A phenylalanine in a loop marks this site on the target, an NlpC/P60 domain-containing protein, along with a neighboring strand and a helix bearing acidic side chains. The binder is a 64-residue minibinder that meets the site with two helices. All structures and binding outcomes here are computed, not measured.

Target sequence: MWSDVCAKYIGRRYDAQSFNCRHLAAAAFTDLTGYDANSIFGTGDNEGKFKRLKRGDFKRLQTPPYGLCVLILRDHHGQTHVALKQGLEVLHNFGSFHFGQVCLSRWETVRDEYKDFQYWVLK

Starting binder: MTLREETIEYIKRMVKVIEELLKEAEEKAKTPKDFIRIARKIADAFKSVNIYLRARIKELEKQQ

Here is the predicted structure of the unmutated complex.
Amino acid sequence: MWSDVCAKYIGRRYDAQSFNCRHLAAAAFTDLTGYDANSIFGTGDNEGKFKRLKRGDFKRLQTPPYGLCVLILRDHHGQTHVALKQGLEVLHNFGSFHFGQVCLSRWETVRDEYKDFQYWVLK
Amino acid sequence: MTLREETIEYIKRMVKVIEELLKEAEEKAKTPKDFIRIARKIADAFKSVNIYLRARIKELEKQQ
Repeated sequence: MWSDVCAKYIGRRYDAQSFNCRHLAAAAFTDLTGYDANSIFGTGDNEGKFKRLKRGDFKRLQTPPYGLCVLILRDHHGQTHVALKQGLEVLHNFGSFHFGQVCLSRWETVRDEYKDFQYWVLK
Repeated sequence: MTLREETIEYIKRMVKVIEELLKEAEEKAKTPKDFIRIARKIADAFKSVNIYLRARIKELEKQQ
């Protein structure tokens, strides 16, 4: 399930137009849940992304859940990114900042490198 | 590109990533905390390589 989805996507190259952090999060979330997340994580600015989560089928949690969540965060340049978090693991595609490809990080790595965390789950 | 060729290419990319992180540790880690932050990234890189390679080995075994 989670491990199989991670193995499917790890190593895929980052591409700003065709396979960025939003594309990865949408594809992997859809594989994990059966919910078509492409309509939620599609194109648009960062604010559009948040509006769709709020108005869609997602709710924001104040603390990270035990299970799967959509993780929204900000880098040191102020840019917003999206990933998937399962327990203490984060599957992400944050572009050249983090290797230029999909990778699996420990939560502690992400907590040290990023800020302003949001945790979203399906209602 | 074949599965074997893709696997080799991926490993080569990650070796380069790890080399760049090591260089960052040598040149820019001024404190033990700085080094720990970089070391965690290196550990994550190795974890990703391990997961990738194990999956590709299974796929290659099915092609025998």

Every substitution is in the binder. Each mutant is made from, and compared with, the working design, which changes only when a mutant comes out ahead.

Q: What does V17T+D44N do? Binder Val17 rests against target Phe99, while binder Asp44 hydrogen-bonds to target Ser105, Thr109 and the Arg106 backbone.

A: Computed binding goes down sharply, and no reliable complex emerges. Asparagine lacks the charge that probably strengthens those hydrogen bonds, and threonine brings polarity to an aromatic contact. Either could be responsible.

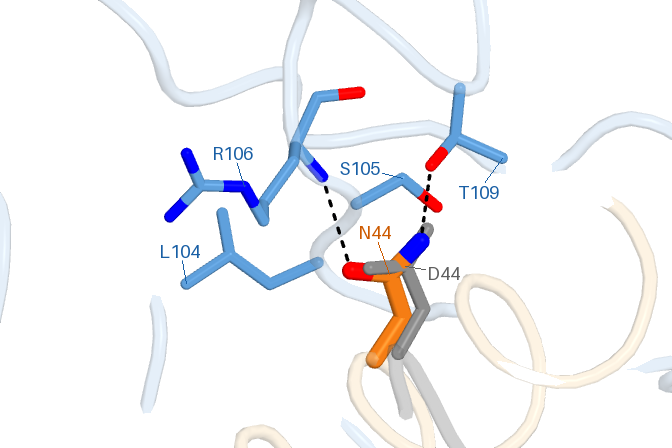
D44N near target Ser105, Arg106 and Thr109, with the old side chain gray, the new one orange and target residues blue. Dashes in these pictures mark polar contacts in a single prediction; a bond that most other predictions lack is treated as absent in the text.

Q: How about R40W+Y52F? Binder Arg40 forms salt bridges with target Glu108 and Asp112, and binder Tyr52 lies against target Ile10 and Gly11.

A: The pair is predicted to be tolerated. The tryptophan leans on target Arg106, and the phenylalanine still meets target Ile10. The salt bridges and tyrosine hydroxyl seem replaceable, though new packing may compensate.

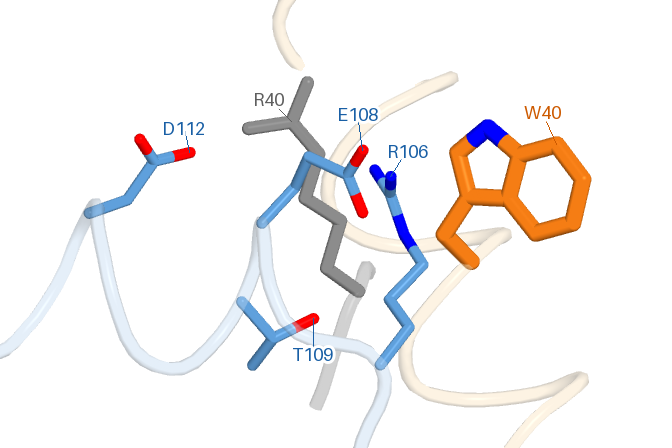
R40W beside target Arg106, Glu108 and Asp112.

Q: What follows from S48Q+R56M? Binder Ser48 and Arg56 hydrogen-bond to the target backbone at Leu104 and Ala7, respectively.

A: This mutant comes out far behind in the prediction. Glutamine bonds to the backbone of target Val102 and Leu104 and touches Ile10 and Cys103, while methionine finds no lasting partner. The added contacts do not explain the drop; perhaps glutamine is too long to fit comfortably.

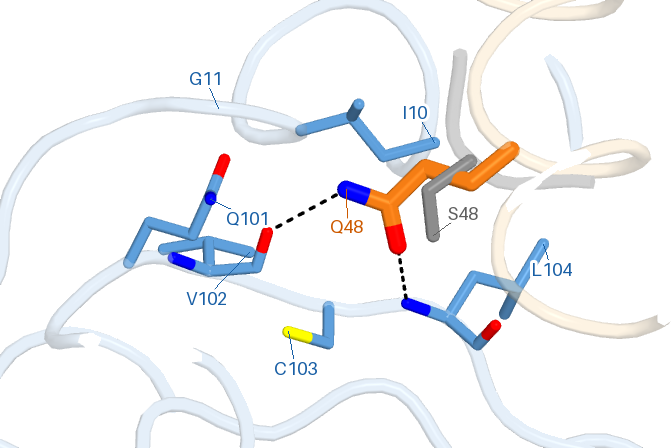
S48Q among target Ile10, Val102, Cys103 and Leu104.

Q: And Y10L+L21Y? Binder Tyr10 touches target Gly11, and binder Leu21 touches target Phe99.

A: Computed binding goes down. The new leucine still reaches target Gly11, and the new tyrosine hydrogen-bonds to target His98. Those bonds may not repay the loss of a ring at position 10 or of nonpolar packing at 21.

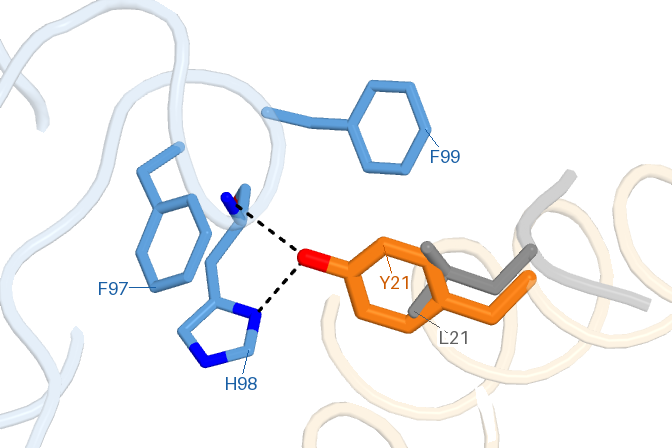
L21Y next to target Phe97, His98 and Phe99.

Q: How does E9D+A29G fare? Binder Glu9 forms a salt bridge with target Arg13, whereas Ala29, in the binder's loop, has no regular target partner.

A: The prediction is essentially unchanged. Aspartate keeps the bridge and glycine stays out of the interface, which probably explains why.

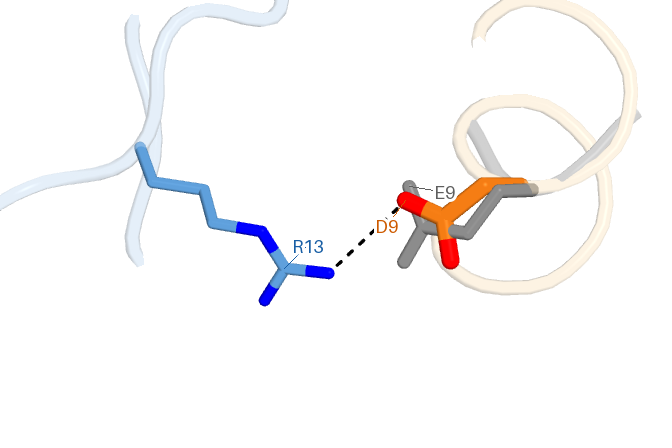
E9D with target Arg13.

Q: What about V17I, where valine on the binder's first helix meets target Phe99?

A: It is predicted to be tolerated. Isoleucine lies against the same ring, apparently offering an equivalent nonpolar surface.

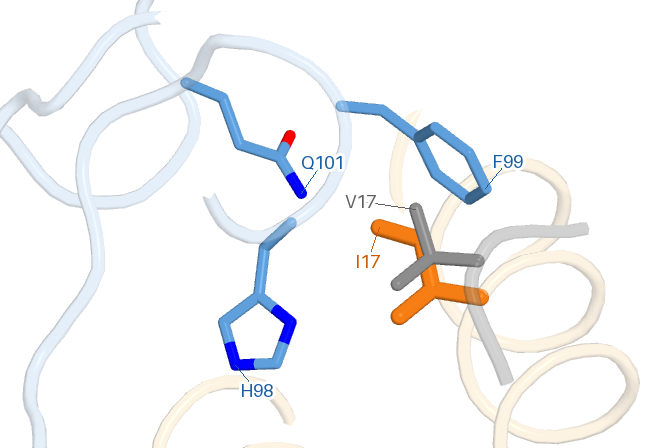
V17I near target His98, Phe99 and Gln101.

Q: What does R13K do? Binder Arg13 hydrogen-bonds to target Gln101 and the Gly11 backbone, and lies against the target's own Arg13 despite their shared charge.

A: The substitution is predicted to be damaging. Lysine touches target Phe99 and Gln101 but loses both hydrogen bonds while remaining near the positive charge. Arginine's flat guanidinium group, with its several donors, seems to supply what charge alone cannot.

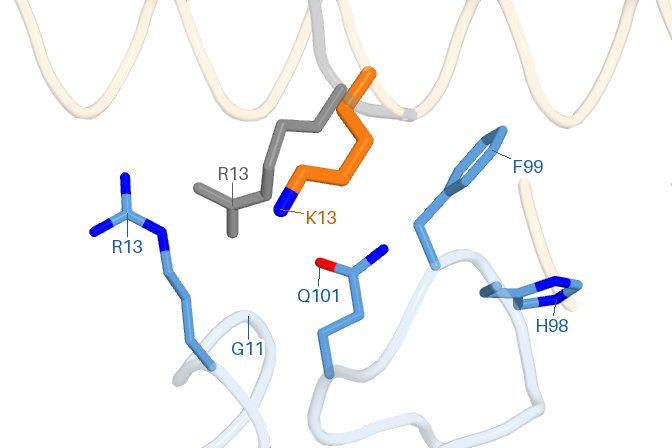
R13K among target Gly11, Arg13, Phe99 and Gln101.

Q: What if R56E reverses the charge of the binder arginine that bonds to the backbone of target Ala7?

A: Computed binding holds level. Glutamate makes no persistent contact, so that bond looks dispensable. This points to S48Q as the likelier problem in S48Q+R56M.

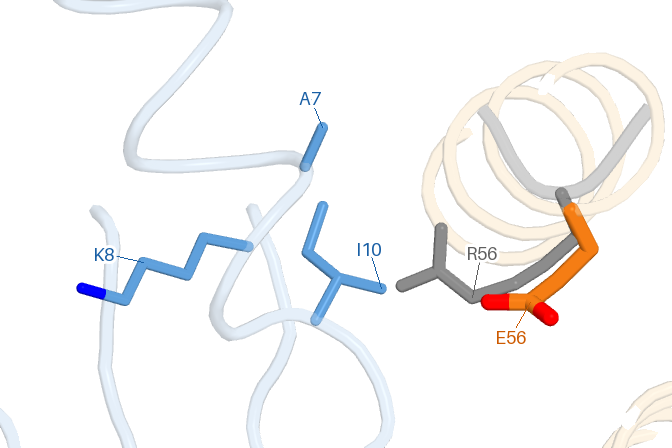
R56E beside target Ala7, Lys8 and Ile10.

Q: How does A45Y+A55W turn out? Binder Ala45 sits against target Phe99, and binder Ala55 only grazes target Ala7.

A: It is predicted to be severely damaging. Each new ring packs against the target residue its alanine faced. One or both may be too bulky for the second helix to sit well, although the contacts do not establish this.

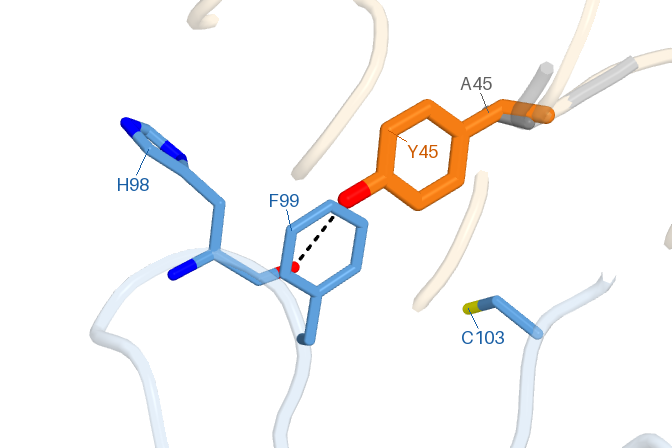
A45Y near target His98, Phe99 and Cys103.

Q: What comes of D44R+R56W? Binder Asp44 bonds to target Ser105, Arg106 and Thr109, and binder Arg56 to target Ala7.

A: The mutant falls far behind in the prediction, with no trustworthy placement on the target. Since position 56 has already accepted a drastic change, suspicion falls on D44R: a long cation cannot replace a short hydrogen-bond acceptor. Both mutants lacking Asp44 lose a well-defined complex, though neither changes it alone.

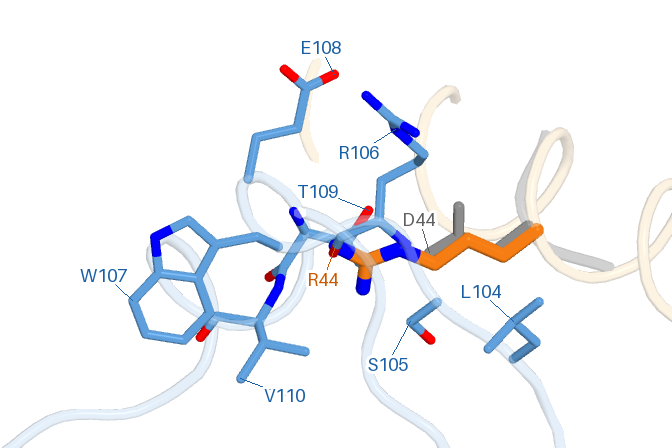
D44R laid onto the earlier design's pose, near target Ser105, Arg106 and Thr109.

Q: And I51H, where the binder's isoleucine contacts target Ala7 and Ile10?

A: Computed binding drops. Histidine touches target Ser3, Ile10 and Leu104, but a polar ring probably suits this largely nonpolar patch less well.

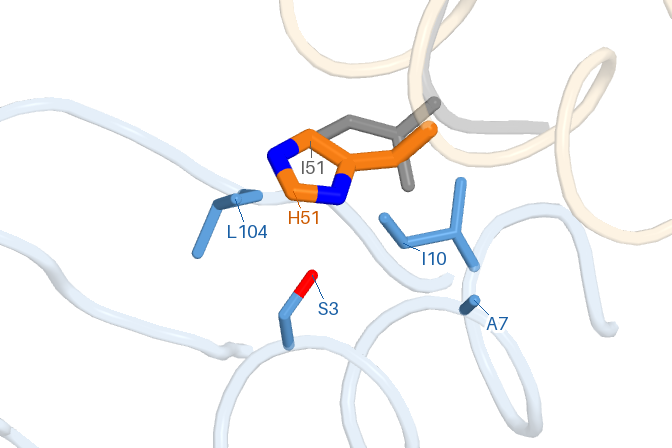
I51H among target Ser3, Ala7, Ile10 and Leu104.

Q: What does Y10L+K41F do? Binder Tyr10 rests on target Gly11, and binder Lys41 forms a salt bridge with target Glu113.

A: The pair comes out behind in the prediction. Leucine keeps the glycine contact, while phenylalanine spreads across target Phe97, His98, Thr109 and Glu113. The missing bridge could matter, but so could Y10L, which also appears in an earlier setback.

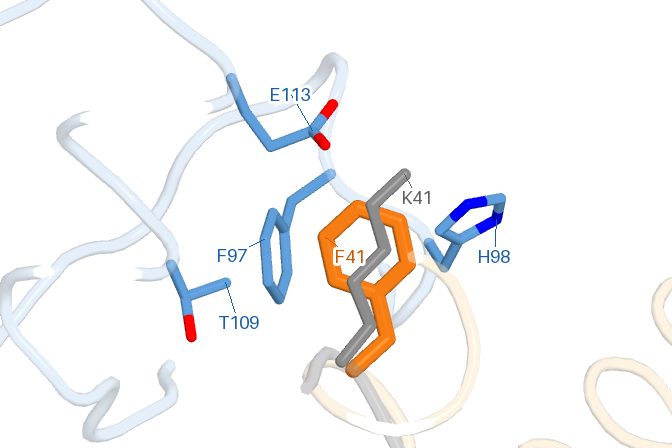
K41F with target Phe97, His98, Thr109 and Glu113.

Q: How about S48F, replacing the binder serine that bonds to the backbone of target Leu104?

A: Computed binding goes down steeply. The ring contacts target Phe99, Cys103 and Leu104 but cannot make that hydrogen bond, and binder Arg13 loses its bond to target Gln101. Together with S48Q, this suggests limited room here.

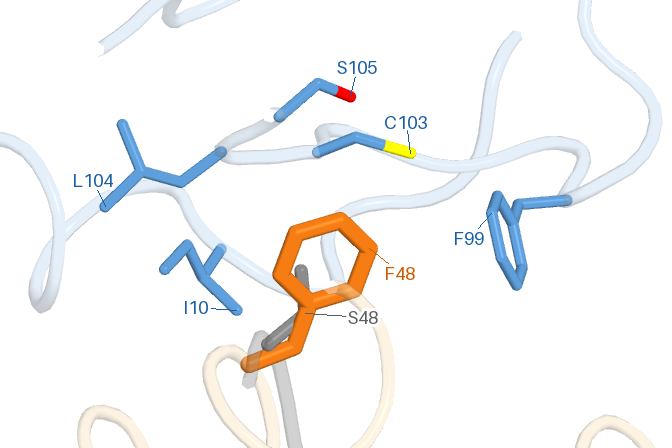
S48F beside target Phe99, Cys103 and Leu104.

Q: What follows from M14N+K47R? Binder Met14 brushes target Phe99 and Gln101. Binder Lys47 pairs with target Glu89, touches Leu104 and lies near the positively charged Arg106.

A: This is predicted to be advantageous, and both substitutions enter the working design. Asparagine hydrogen-bonds to target Gln101, while arginine keeps the bridge to target Glu89 without the close approach to Arg106. Binder Arg13 also settles against target Phe99 and Gln101. The new bond, reduced repulsion or both may account for the gain.

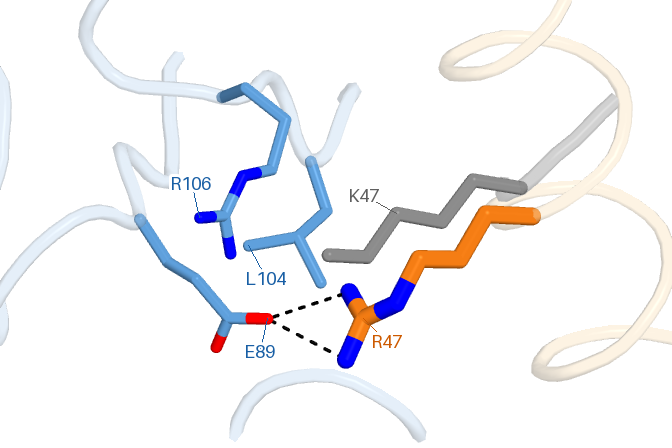
K47R near target Glu89, Leu104 and Arg106.

Q: How does E9D+K41R fare? Binder Glu9 now has no stable partner, while binder Lys41 touches target Thr109 and pairs with Glu113.

A: It comes out behind in the prediction. Aspartate gains a bridge to target Arg13, but the new arginine only skims the target and loses the bridge to its Glu113. Since E9D is tolerated in the earlier background, K41R is the likelier cause.

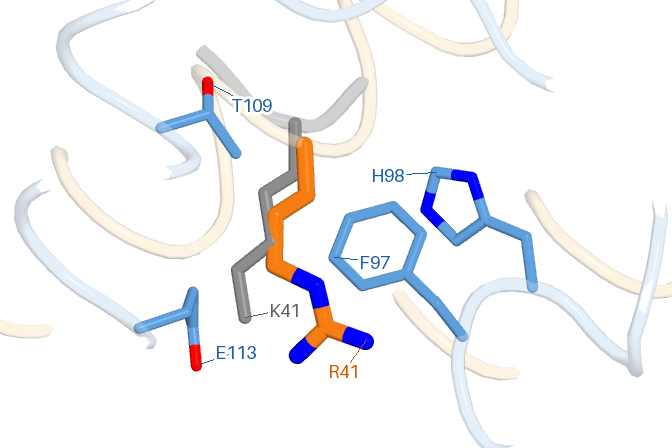
K41R beside target Phe97, His98, Thr109 and Glu113.

Q: What about R13E+N14A? Both binder residues hydrogen-bond to target Gln101, and the arginine also contacts target Gly11, Arg13 and Phe99.

A: The combination is predicted to be highly damaging. Glutamate pairs with target Arg13 and still bonds to Gln101, but the arginine's backbone bond and packing disappear, as does the asparagine's bond. Matching charges apparently cannot replace this network.

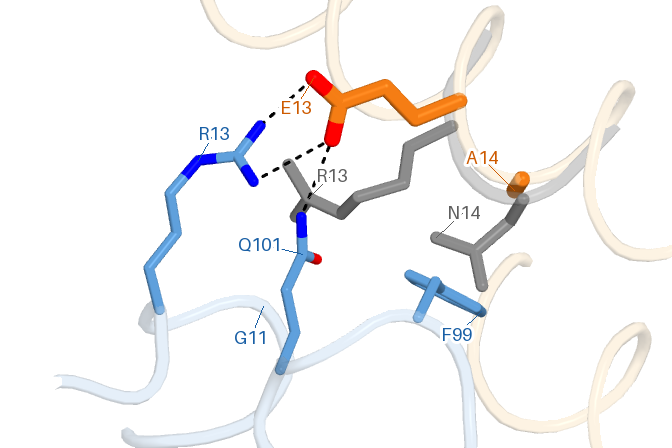
R13E+N14A among target Gly11, Arg13, Phe99 and Gln101.

Q: And S48N, at the binder serine that bonds to the backbone of target Leu104?

A: Computed binding goes up, and S48N joins the working design. Asparagine preserves the hydrogen bond and adds packing against the same leucine. It plausibly fills the space better than serine without glutamine's length or phenylalanine's bulk.

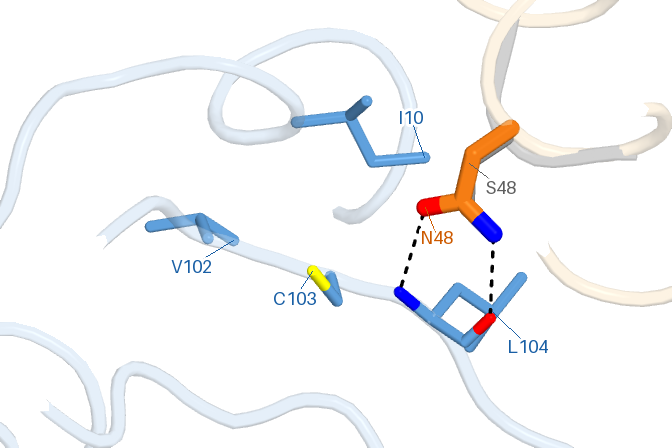
S48N near target Ile10, Val102, Cys103 and Leu104.

Q: What does V17T+I51V do? Binder Val17 now touches target His98 and Phe99, and binder Ile51 touches target Ala7 and Ile10.

A: The prediction puts it far behind. Both positions keep their partners, but binder Arg13 and Lys16 lose their packing against target Phe99. Added polarity at 17 or a smaller nonpolar surface at 51 may loosen the fit; their effects cannot be separated.

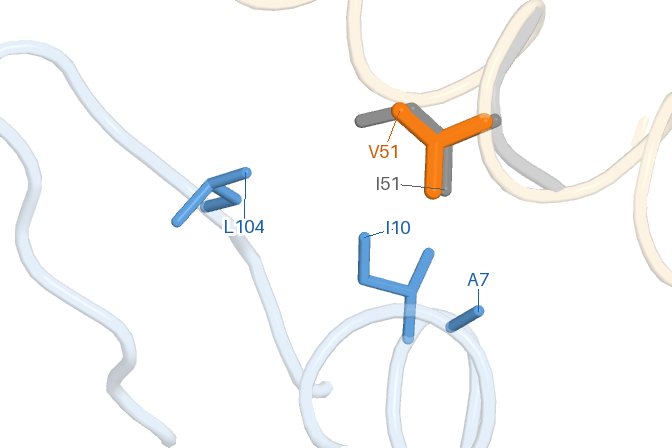
I51V with target Ala7, Ile10 and Leu104.

Q: How does Y10I+K41Q turn out? Binder Tyr10 covers target Ile10 and Gly11, while binder Lys41 lies along target Thr109 and pairs with Glu113.

A: Computed binding goes down. The new isoleucine hardly reaches target Gly11, and glutamine trades the salt bridge for hydrogen bonds to target His98 and Glu113. Lost aromatic packing or lost charge could each contribute.

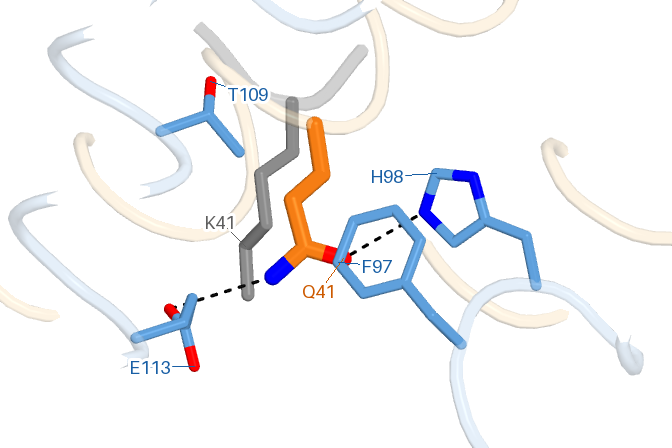
K41Q near target Phe97, His98 and Glu113.

The best design carries M14N+K47R+S48N and comes out far ahead of the start in the prediction, with a confidently modelled interface.

Final binder: MTLREETIEYIKRNVKVIEELLKEAEEKAKTPKDFIRIARKIADAFRNVNIYLRARIKELEKQQ

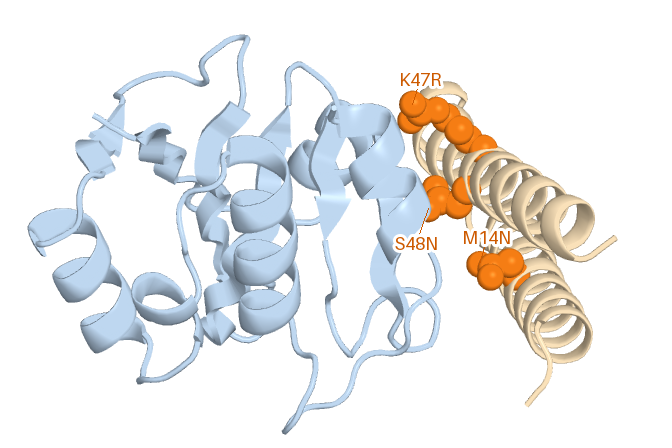
The final complex, with the target pale blue, the binder pale orange and the side chains changed by M14N+K47R+S48N as orange spheres.

Against this target, the predictions favor compact polar side chains along its strand: binder Asp44 facing target Ser105, Arg106 and Thr109, and binder Asn48 bonding to the backbone of target Leu104. They also favor binder Arg13 for its bonds to target Gly11 and Gln101. Binder Asn14 and Arg47, favored as a pair, engage target Gln101 and Glu89.

Around that polar center, the preference is for aliphatic packing, with binder Ile51 on target Ala7 and Ile10, and valine or isoleucine at binder position 17 on target Phe99. Binder Tyr10 and Lys41 look worth keeping, though the evidence comes only from paired substitutions. Binder positions 9, 29, 40 and 56 appear more permissive, and 52 accepts phenylalanine. The predictions argue against long or bulky residues at 48, large rings at 45 and 55 together, polar residues at the aliphatic contacts, and replacing binder Asp44 or Arg13.